The target is a TetR-like C-terminal domain-containing protein from Streptomyces, possibly represented here by a single domain. Its site is largely helical, mixing nonpolar side chains and small glycine, alanine and serine residues with charged groups.

Target sequence: MSTATLYRRWRSKEDLVVGTAVRWASDLGPQPDTGSLEGDLAVLLRDKAGTLQGPGGRLLHVLIGEAAHNEALARVLDTAIIQPVRDRAATVVRHAVDRGDIPPLKDSHVLADLVVGSMVSRLFLTPDAAHAGTTDGASSGEAAVRELLPFLLRALGAQPG

The starting design, a three-helix minibinder of 74 residues: MTKEEVEERLKELREELKEFSKIASEESAKFYYNFYNAFMTLLEFAESEEEYSIVNSLVKTFRKELRKLKKELQ

The predicted pose of the binder on its target:
């Protein structure tokens, strides 16, 4: 088997997609631990927006479209994107509950669904913001934080002032 | 834009997702329902015309992409 044949196999759409999704999922930043729910949520949103704005975000946009044609890819995206966010969100919530900032949530899926769906949709729906550069001095990630943080705080029962 | 107008757009999206699930795999449909769930939750906690418009914009663009994907599967 020639080296060229191996590269052609490795470059198949499915092999590239699976390998890239796994690598992207493993590039998560540090767990937020700012001492407040608002701070932790802002870090969570900013870190995911930052990851999604780069080459990984362009690839994710392609993969979401391809998931309609490929059940195995849809499962990989659920595991590689949604589950890591759920884990981080669960830790953010647990710390906030331990501090007494909020009562225990009955369904932590609400936060994960809200964060993942909102951020991926925001970045999926506004790719031009990622290409336009800084229009008001803020990145696409900072815009996502400004737009989504009030929703998240209200959903968790922590209303800022 | 009113909350009720966005609620109607979400009902339409739900029906479009039901049709999508008849032609896509169960796992593909489940993945796309995650977005619908997020939009419903955002709207539940929206408190202003600006925030209703943010949710509407997300729903509108997602529906455009869903309709495109549905045609590709048919």
């Amino acid at each position: 088997m020639s080296t060229a044949t191996l590269y052609r196999r490795w470059r198949s759409k499915e092999d590239l997609v699976v390998g890239t999704a796994v690598r992207w999922a493993s590039d998560l930043g540090p767990q937020p631990d700012t001492g407040s729910l608002e701070g932790d949520l802002a870090v969570l949103l900013r870190d995911k927006a930052g990851t999604l704005q780069g080459p990984g975000g362009r690839l994710l946009h392609v993969l979401i479209g391809e998931a309609a044609h490929n059940e195995a890819l849809a499962r990989v995206l659920d595991t590689a994107i949604i589950q890591p966010v759920r884990d981080r969100a669960a830790t953010v919530v647990r710390h906030a509950v331990d501090r007494g900032d909020i009562p225990p949530l009955k369904d932590s899926h609400v936060l994960a669904d809200l964060v993942v769906g909102s951020m991926v949709s925001r970045l999926f729906l506004t790719p031009d913001a990622a290409h336009a550069g800084t229009t008001d001095g803020a990145s696409s990630g900072e815009a996502a934080v400004r737009e989504l943080l009030p929703f998240l705080l209200r959903a968790l029962g922590a209303q800022p002032g | 834009m009113t909350k009720e107008e966005v609620e109607e757009r979400l009902k339409e999206l739900r029906e479009e997702l039901k049709e999508f699930s008849k032609i896509a795999s169960e796992e593909s449909a489940k993945f796309y329902y995650n977005f619908y769930n997020a939009f419903m939750t955002l709207l539940e906690f929206a408190e202003s015309e600006e925030e209703y418009s943010i949710v509407n914009s997300l729903v509108k663009t997602f529906r455009k992409e869903l309709r495109k994907l549905k045609k590709e599967l048919q």

All structures and effects on binding described here come from computational prediction, with none measured in a laboratory. Each round makes several swaps in the template, the best design so far. Target residues are labelled as such, and all others belong to the binder.

## Round 1

Once Y32H+E65L is made, the binder is predicted to grip the target more loosely than the template does. In the template, Y32 on helix 2 hydrogen-bonds to the backbone of target I64 and A68, while E65 on helix 3 rests against target F124. The shorter histidine may fail to reach that backbone, though the variant has no reliable pose to inspect.

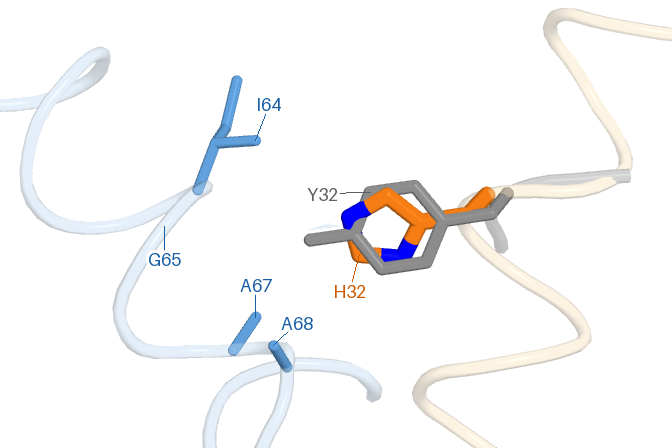
Y32H beside target I64, A67 and A68, with the old side chain gray, the new one orange and target residues blue. In every panel, a dashed line is a polar contact in that particular model; the text counts only contacts that most of the models share.

## Round 2

The S25R+N37E+L58Q variant is expected to bind worse. Loop residue S25 normally touches target E71, N37 has no steady partner, and L58 on helix 3 lies against target S121 and L125. The new contacts are uncertain, but polar glutamine plausibly replaces leucine poorly in that packing.

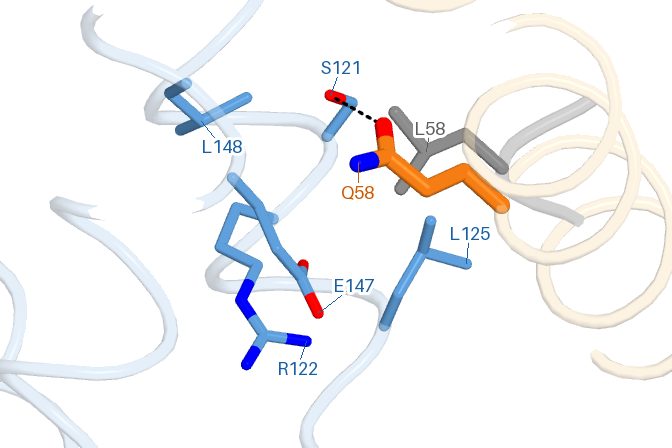
L58Q near target S121, R122 and L125.

## Round 3

S25T+S28A+F31M is modelled as a probably weaker binder, with no dependable pose. Threonine keeps the loop hydroxyl, but alanine removes the one that S28 offers to the backbone of target A67. Methionine replaces a rigid ring lying against target I64 and L77. Either loss could loosen the start of helix 2.

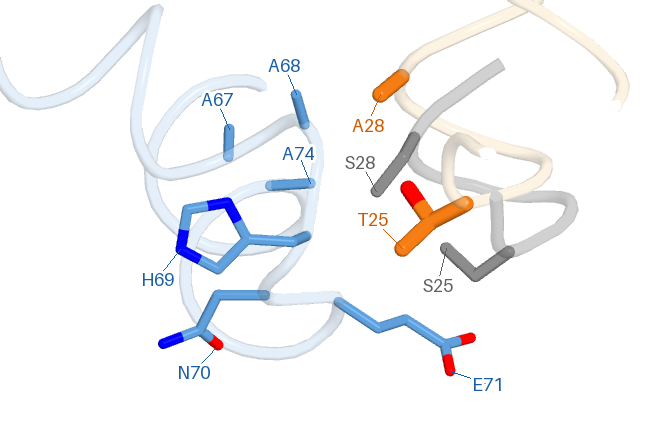
S25T and S28A beside target A67, A68 and E71.

## Round 4

Against the template, F39L+F45K+E47Q loses heavily on predicted affinity. Beforehand, F39 meets target S121, F45 covers target R154 and A155, and loop residue E47 forms a salt bridge with that arginine. The variant cannot be placed reliably, but removing an acid and adding a lysine beside a positive charge is likely unfavorable.

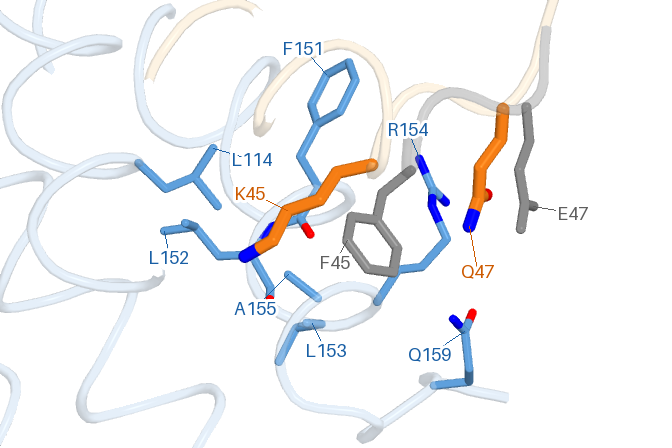
F45K and E47Q laid onto the earlier design's pose, near target F151, R154 and A155.

## Round 5

With F20Y+N34H+T41I in place, the computed grip is far looser than the template's. F20 on helix 1 originally touches target A68, while N34 and T41 on helix 2 meet target I82 and L114, respectively. Each replacement is larger, so crowding is possible, but no trustworthy pose shows the cause.

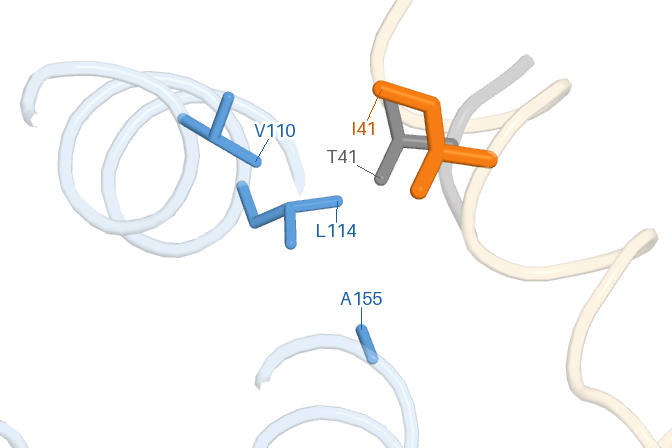
T41I near target V110, L114 and A155.

## Round 6

The E27F+F35R+F45V variant is predicted to bind far better and becomes the template. All three swaps lie in helix 2. E27 lay against target E71 and R75, whereas F27 rests on target A74. R35 keeps the old ring's contacts with target G117 and V120 and adds a hydrogen bond to target S121, suggesting that its long stem and polar tip both suit this surface. V45 retains the contacts with target R154 and A155 and also meets target F151.

Elsewhere, S25 and E26 gain hydrogen bonds to the target, while Y32 loses one and F31 and A38 each shed a contact. No single swap can take the credit.

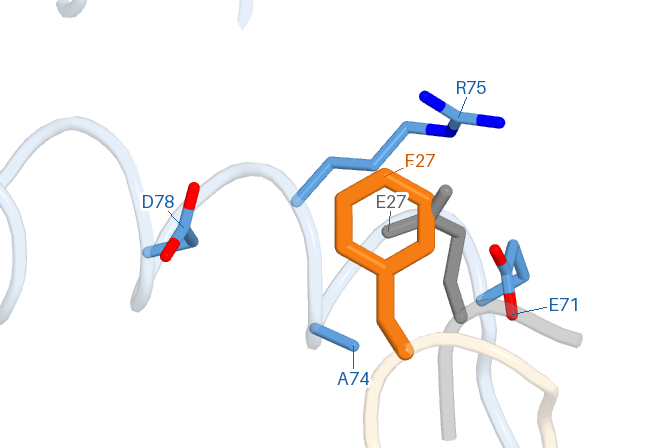
E27F among target E71, A74, R75 and D78.

## Round 7

The prediction for F20Y+I54M is probably weaker binding. Either ring at position 20 only grazes target A68, and M54 on helix 3 meets target E147 and F151 as isoleucine does. These contacts explain little, although S28 loses its hydrogen bonds to the backbone of target A67 and A68.

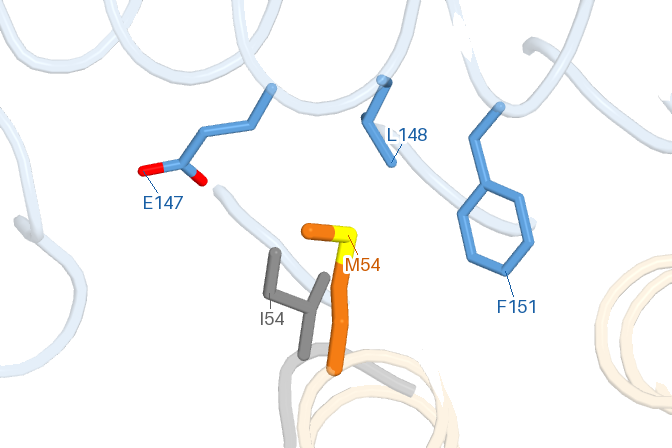
I54M beside target E147, L148 and F151.

## Round 8

Compared with the template, E26D+F27Y+E47P falls far behind on computed affinity and has no convincing pose. Aspartate keeps a negative charge near target E71, and tyrosine adds a hydroxyl to the ring that covers target A74. Proline cannot preserve the salt bridge from E47 to target R154 and may also distort the loop.

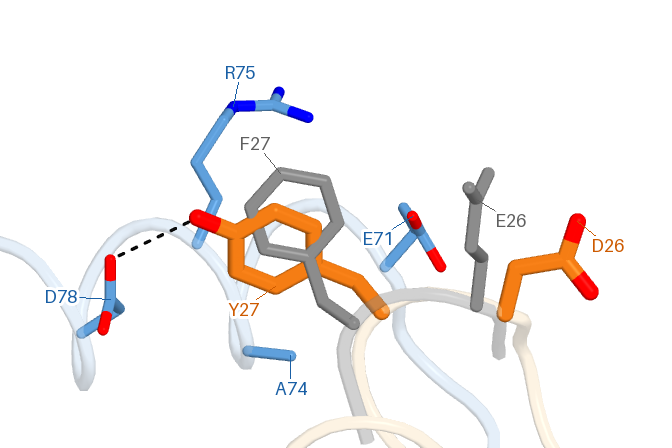
F27Y and E26D near target E71, A74 and D78.

## Round 9

Once F27Q+A38L+L73W is made, the binder is expected to hold the target far more loosely. Q27 still meets target A74 and makes a backbone hydrogen bond to target E71, while W73 adds a hydrogen bond to target H69. Where A38 touches target L114, leucine also reaches target G117 and S118. Added contacts need not mean a better fit, since bulk here may wedge the helices apart.

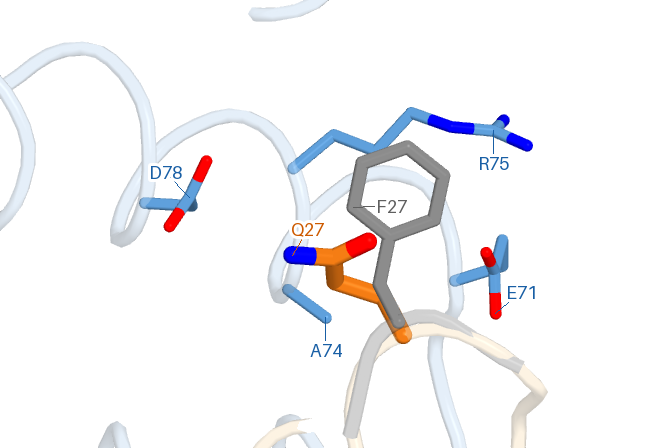
F27Q beside target E71, A74 and D78.

## Round 10

The F31P+A38G+L73I variant binds worse in the prediction. P31 gives up the ring's packing against target I64 and V116, G38 only brushes target L114, and I73 keeps target H69 but loses target A68. Proline and glycine may also destabilize helix 2, and S25 and E26 lose their hydrogen bonds to the target.

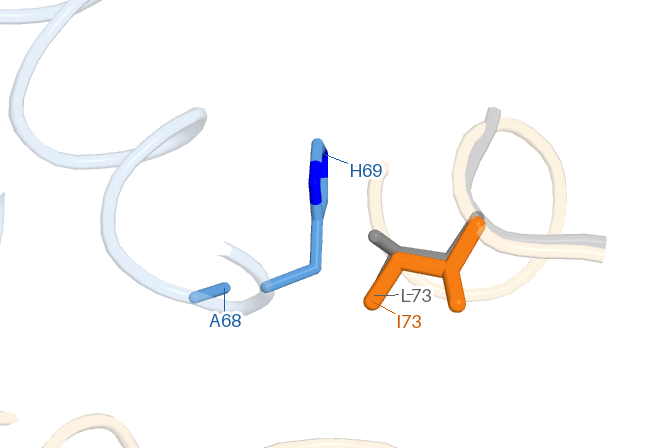
L73I beside target A68 and H69.

## Round 11

Against the template, S25T+F39L wins on predicted affinity and is carried forward. T25 keeps serine's hydrogen bonds to target A67 and A68, and its packing spreads from target E71 to target A68 and H69. L39 gives up the ring's contact with target G117 and only skims target S121.

Threonine's extra methyl group may improve the loop's fit, but neither swap is isolated. Both appeared in earlier losing variants, so a combined loss does not condemn each member.

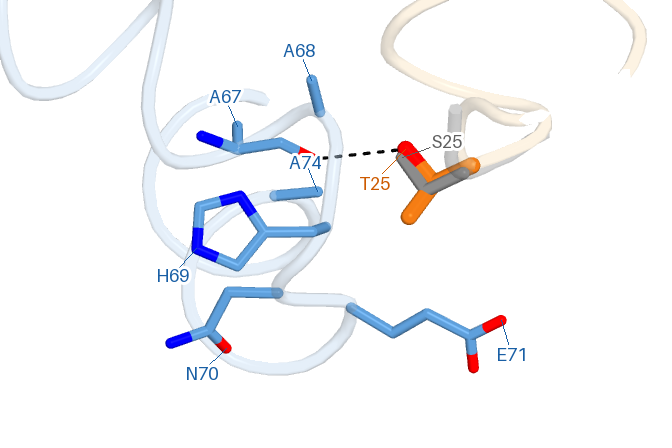
S25T near target A67, A68, H69 and E71.

## Round 12

After N34T+R35N+E51Y, the modelled grip is far looser. T34 still touches target D113, but N35 loses arginine's close packing and its hydrogen bond to target S121. Y51 on helix 3 lies against target F151 and R154 without glutamate's salt bridge. Lost reach at 35 and lost charge at 51 are both plausible causes.

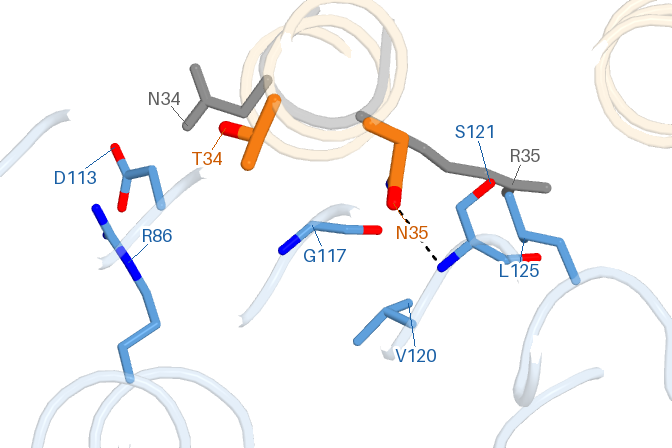
R35N and N34T near target D113, G117, V120 and S121.

## Round 13

The A38R+E51M variant is computed to bind far worse, and its placement is unresolved. Arginine probably needs more room than alanine occupies beside target L114. Methionine might preserve the packing of E51 against target F151, but cannot pair with the charge of target R154.

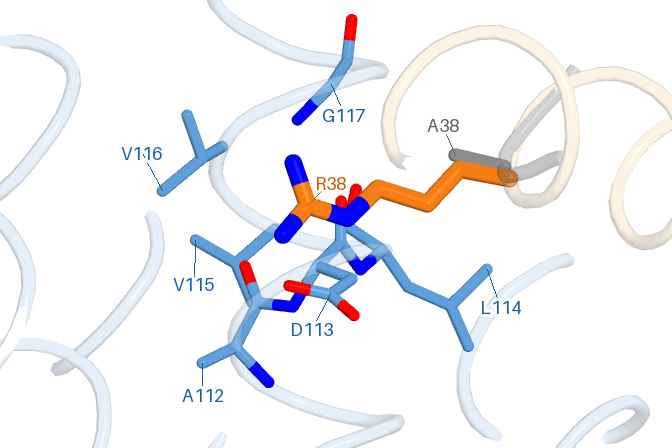
A38R laid onto the earlier design's pose, beside target D113, L114 and G117.

## Round 14

F27V+A38L is predicted to give a much weaker binder. Valine keeps target A74 but loses the ring's contact with target D78. L38 again extends to target G117 and S118, while R35 loses its contact with that glycine. This fits crowding at position 38, although both leucine variants also remove F27.

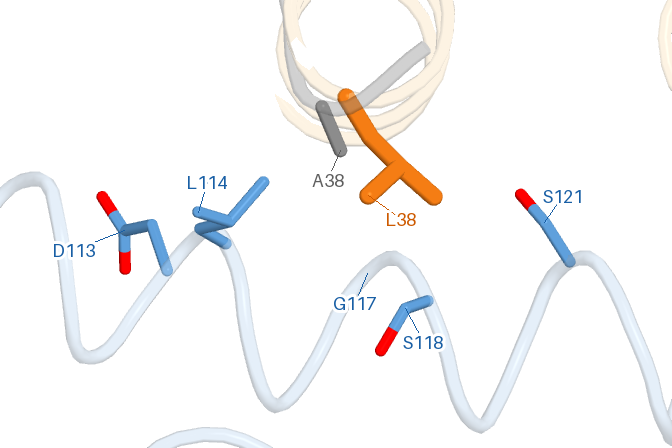
A38L facing target L114, G117 and S118.

## Round 15

Set against the template, I23L+T25L+M40K wins on modelled affinity and replaces it. L25 gives up the hydroxyl's bond to target A67, keeps the backbone hydrogen bond to target A68, and extends its packing to target N70. S28 gains a hydrogen bond to the backbone of target A68.

Position 23 loses a faint touch on target A68, and position 40 has no steady partner before or after. Broader loop packing may explain the gain, though these two swaps could act through the binder's fold.

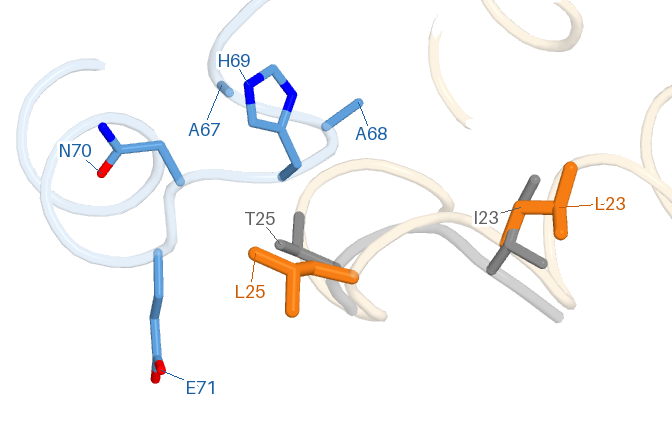
T25L and I23L beside target A67 through E71.

## Round 16

Once A46F+K64Y is made, the predicted hold is far looser, with no reliable pose. Loop residue A46 only grazes target F151 and R154, and a ring may not fit there. On helix 3, tyrosine removes the charge behind the salt bridge from K64 to target D128.

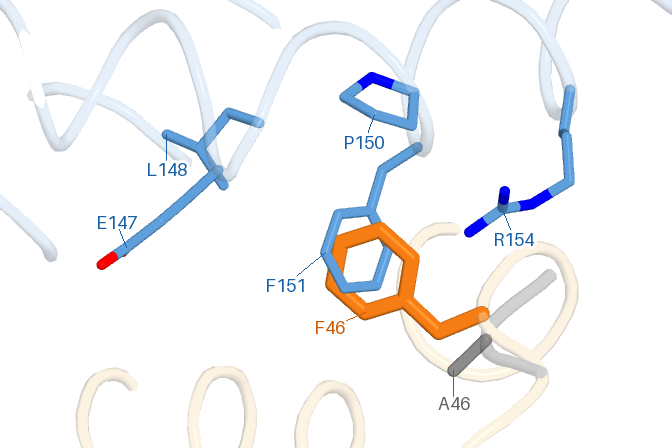
A46F laid onto the earlier design's pose, near target P150, F151 and R154.

## Round 17

The R35H+L39P+L58I variant is expected to bind far worse. Histidine may fall short of target S121, to which R35 hydrogen-bonds. L39 makes only light contact, but proline could disrupt helix 2, and isoleucine reshapes the side chain lying against target S121 and R122. Without a dependable pose, these reasons remain tentative.

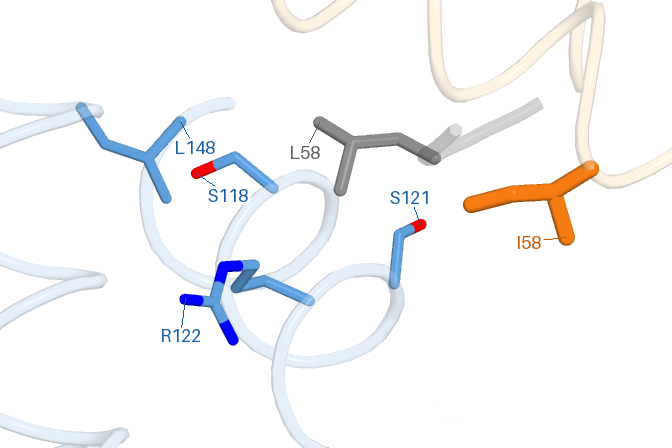
L58I laid onto the earlier design's pose, near target S118, S121 and R122.

## Round 18

A46G+E51Q+L69I is modelled as a much poorer binder whose position is uncertain. Glutamine resembles E51 in size but lacks its charge for target R154. Glycine may slacken the loop, and isoleucine may disturb the fit of L69 against target G65.

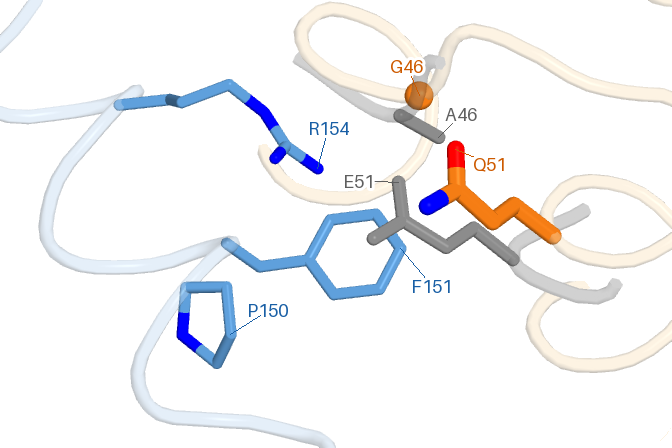
E51Q and A46G beside target P150, F151 and R154.

## Round 19

Against the template, N34L+L42I+E47D loses by a wide margin on predicted affinity. L34 keeps target D113 and adds target I82, while I42 keeps target F151 and adds target L152. The shorter D47 retains the salt bridge to target R154 but no longer lies against it. R35 loses target G117 and E65 loses its hydrogen bond to target H61, yet these modest changes do not clearly explain so large a drop.

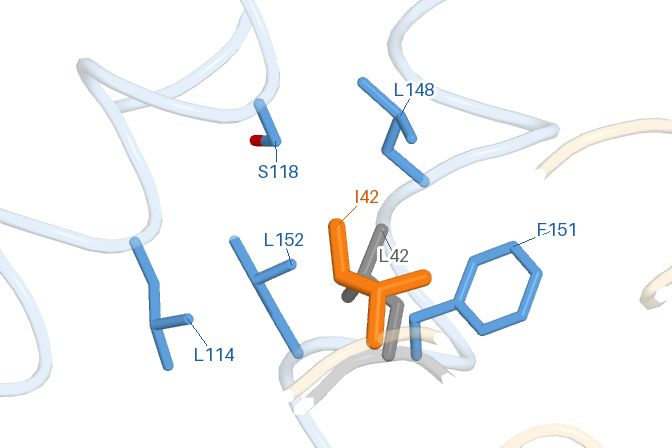
L42I among target L114, F151 and L152.

## What the target asks of a binder

The best design overall comes from round 15 and is predicted to bind far better than the start, with a confidently modelled interface. It carries I23L+S25L+E27F+F35R+F39L+M40K+F45V.

Final sequence: MTKEEVEERLKELREELKEFSKLALEFSAKFYYNRYNALKTLLEVAESEEEYSIVNSLVKTFRKELRKLKKELQ

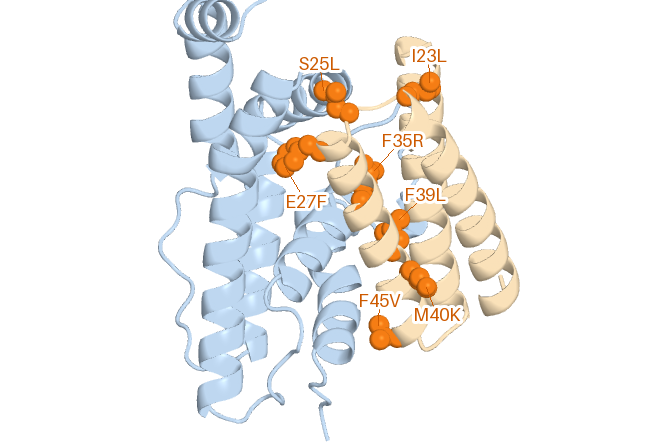
The whole final complex, with the target pale blue, the binder pale orange and side chains that differ from the start as orange spheres.

The predictions favor an interface carried by helices 2 and 3 and the loops leading into them, although grouped swaps make each individual preference an inference. At one end, they favor leucine at 25 across target A68 through E71, a serine hydroxyl at 28, and phenylalanines at 27 and 31 against target A74 and I64, respectively. In the middle, they favor a long hydrogen-bond donor, R35, reaching target S121, and a small alanine at 38 facing target L114 and G117.

At the other end, nonpolar L42, V45, I54 and V55 surround target F151, while acidic E47 and E51 pair with target R154. Along helix 3, L58 supplies packing and K64 pairs with target D128. The predictions disfavor combinations that neutralize E47 or E51, shorten R35, replace F27, enlarge A38 or put proline into helix 2.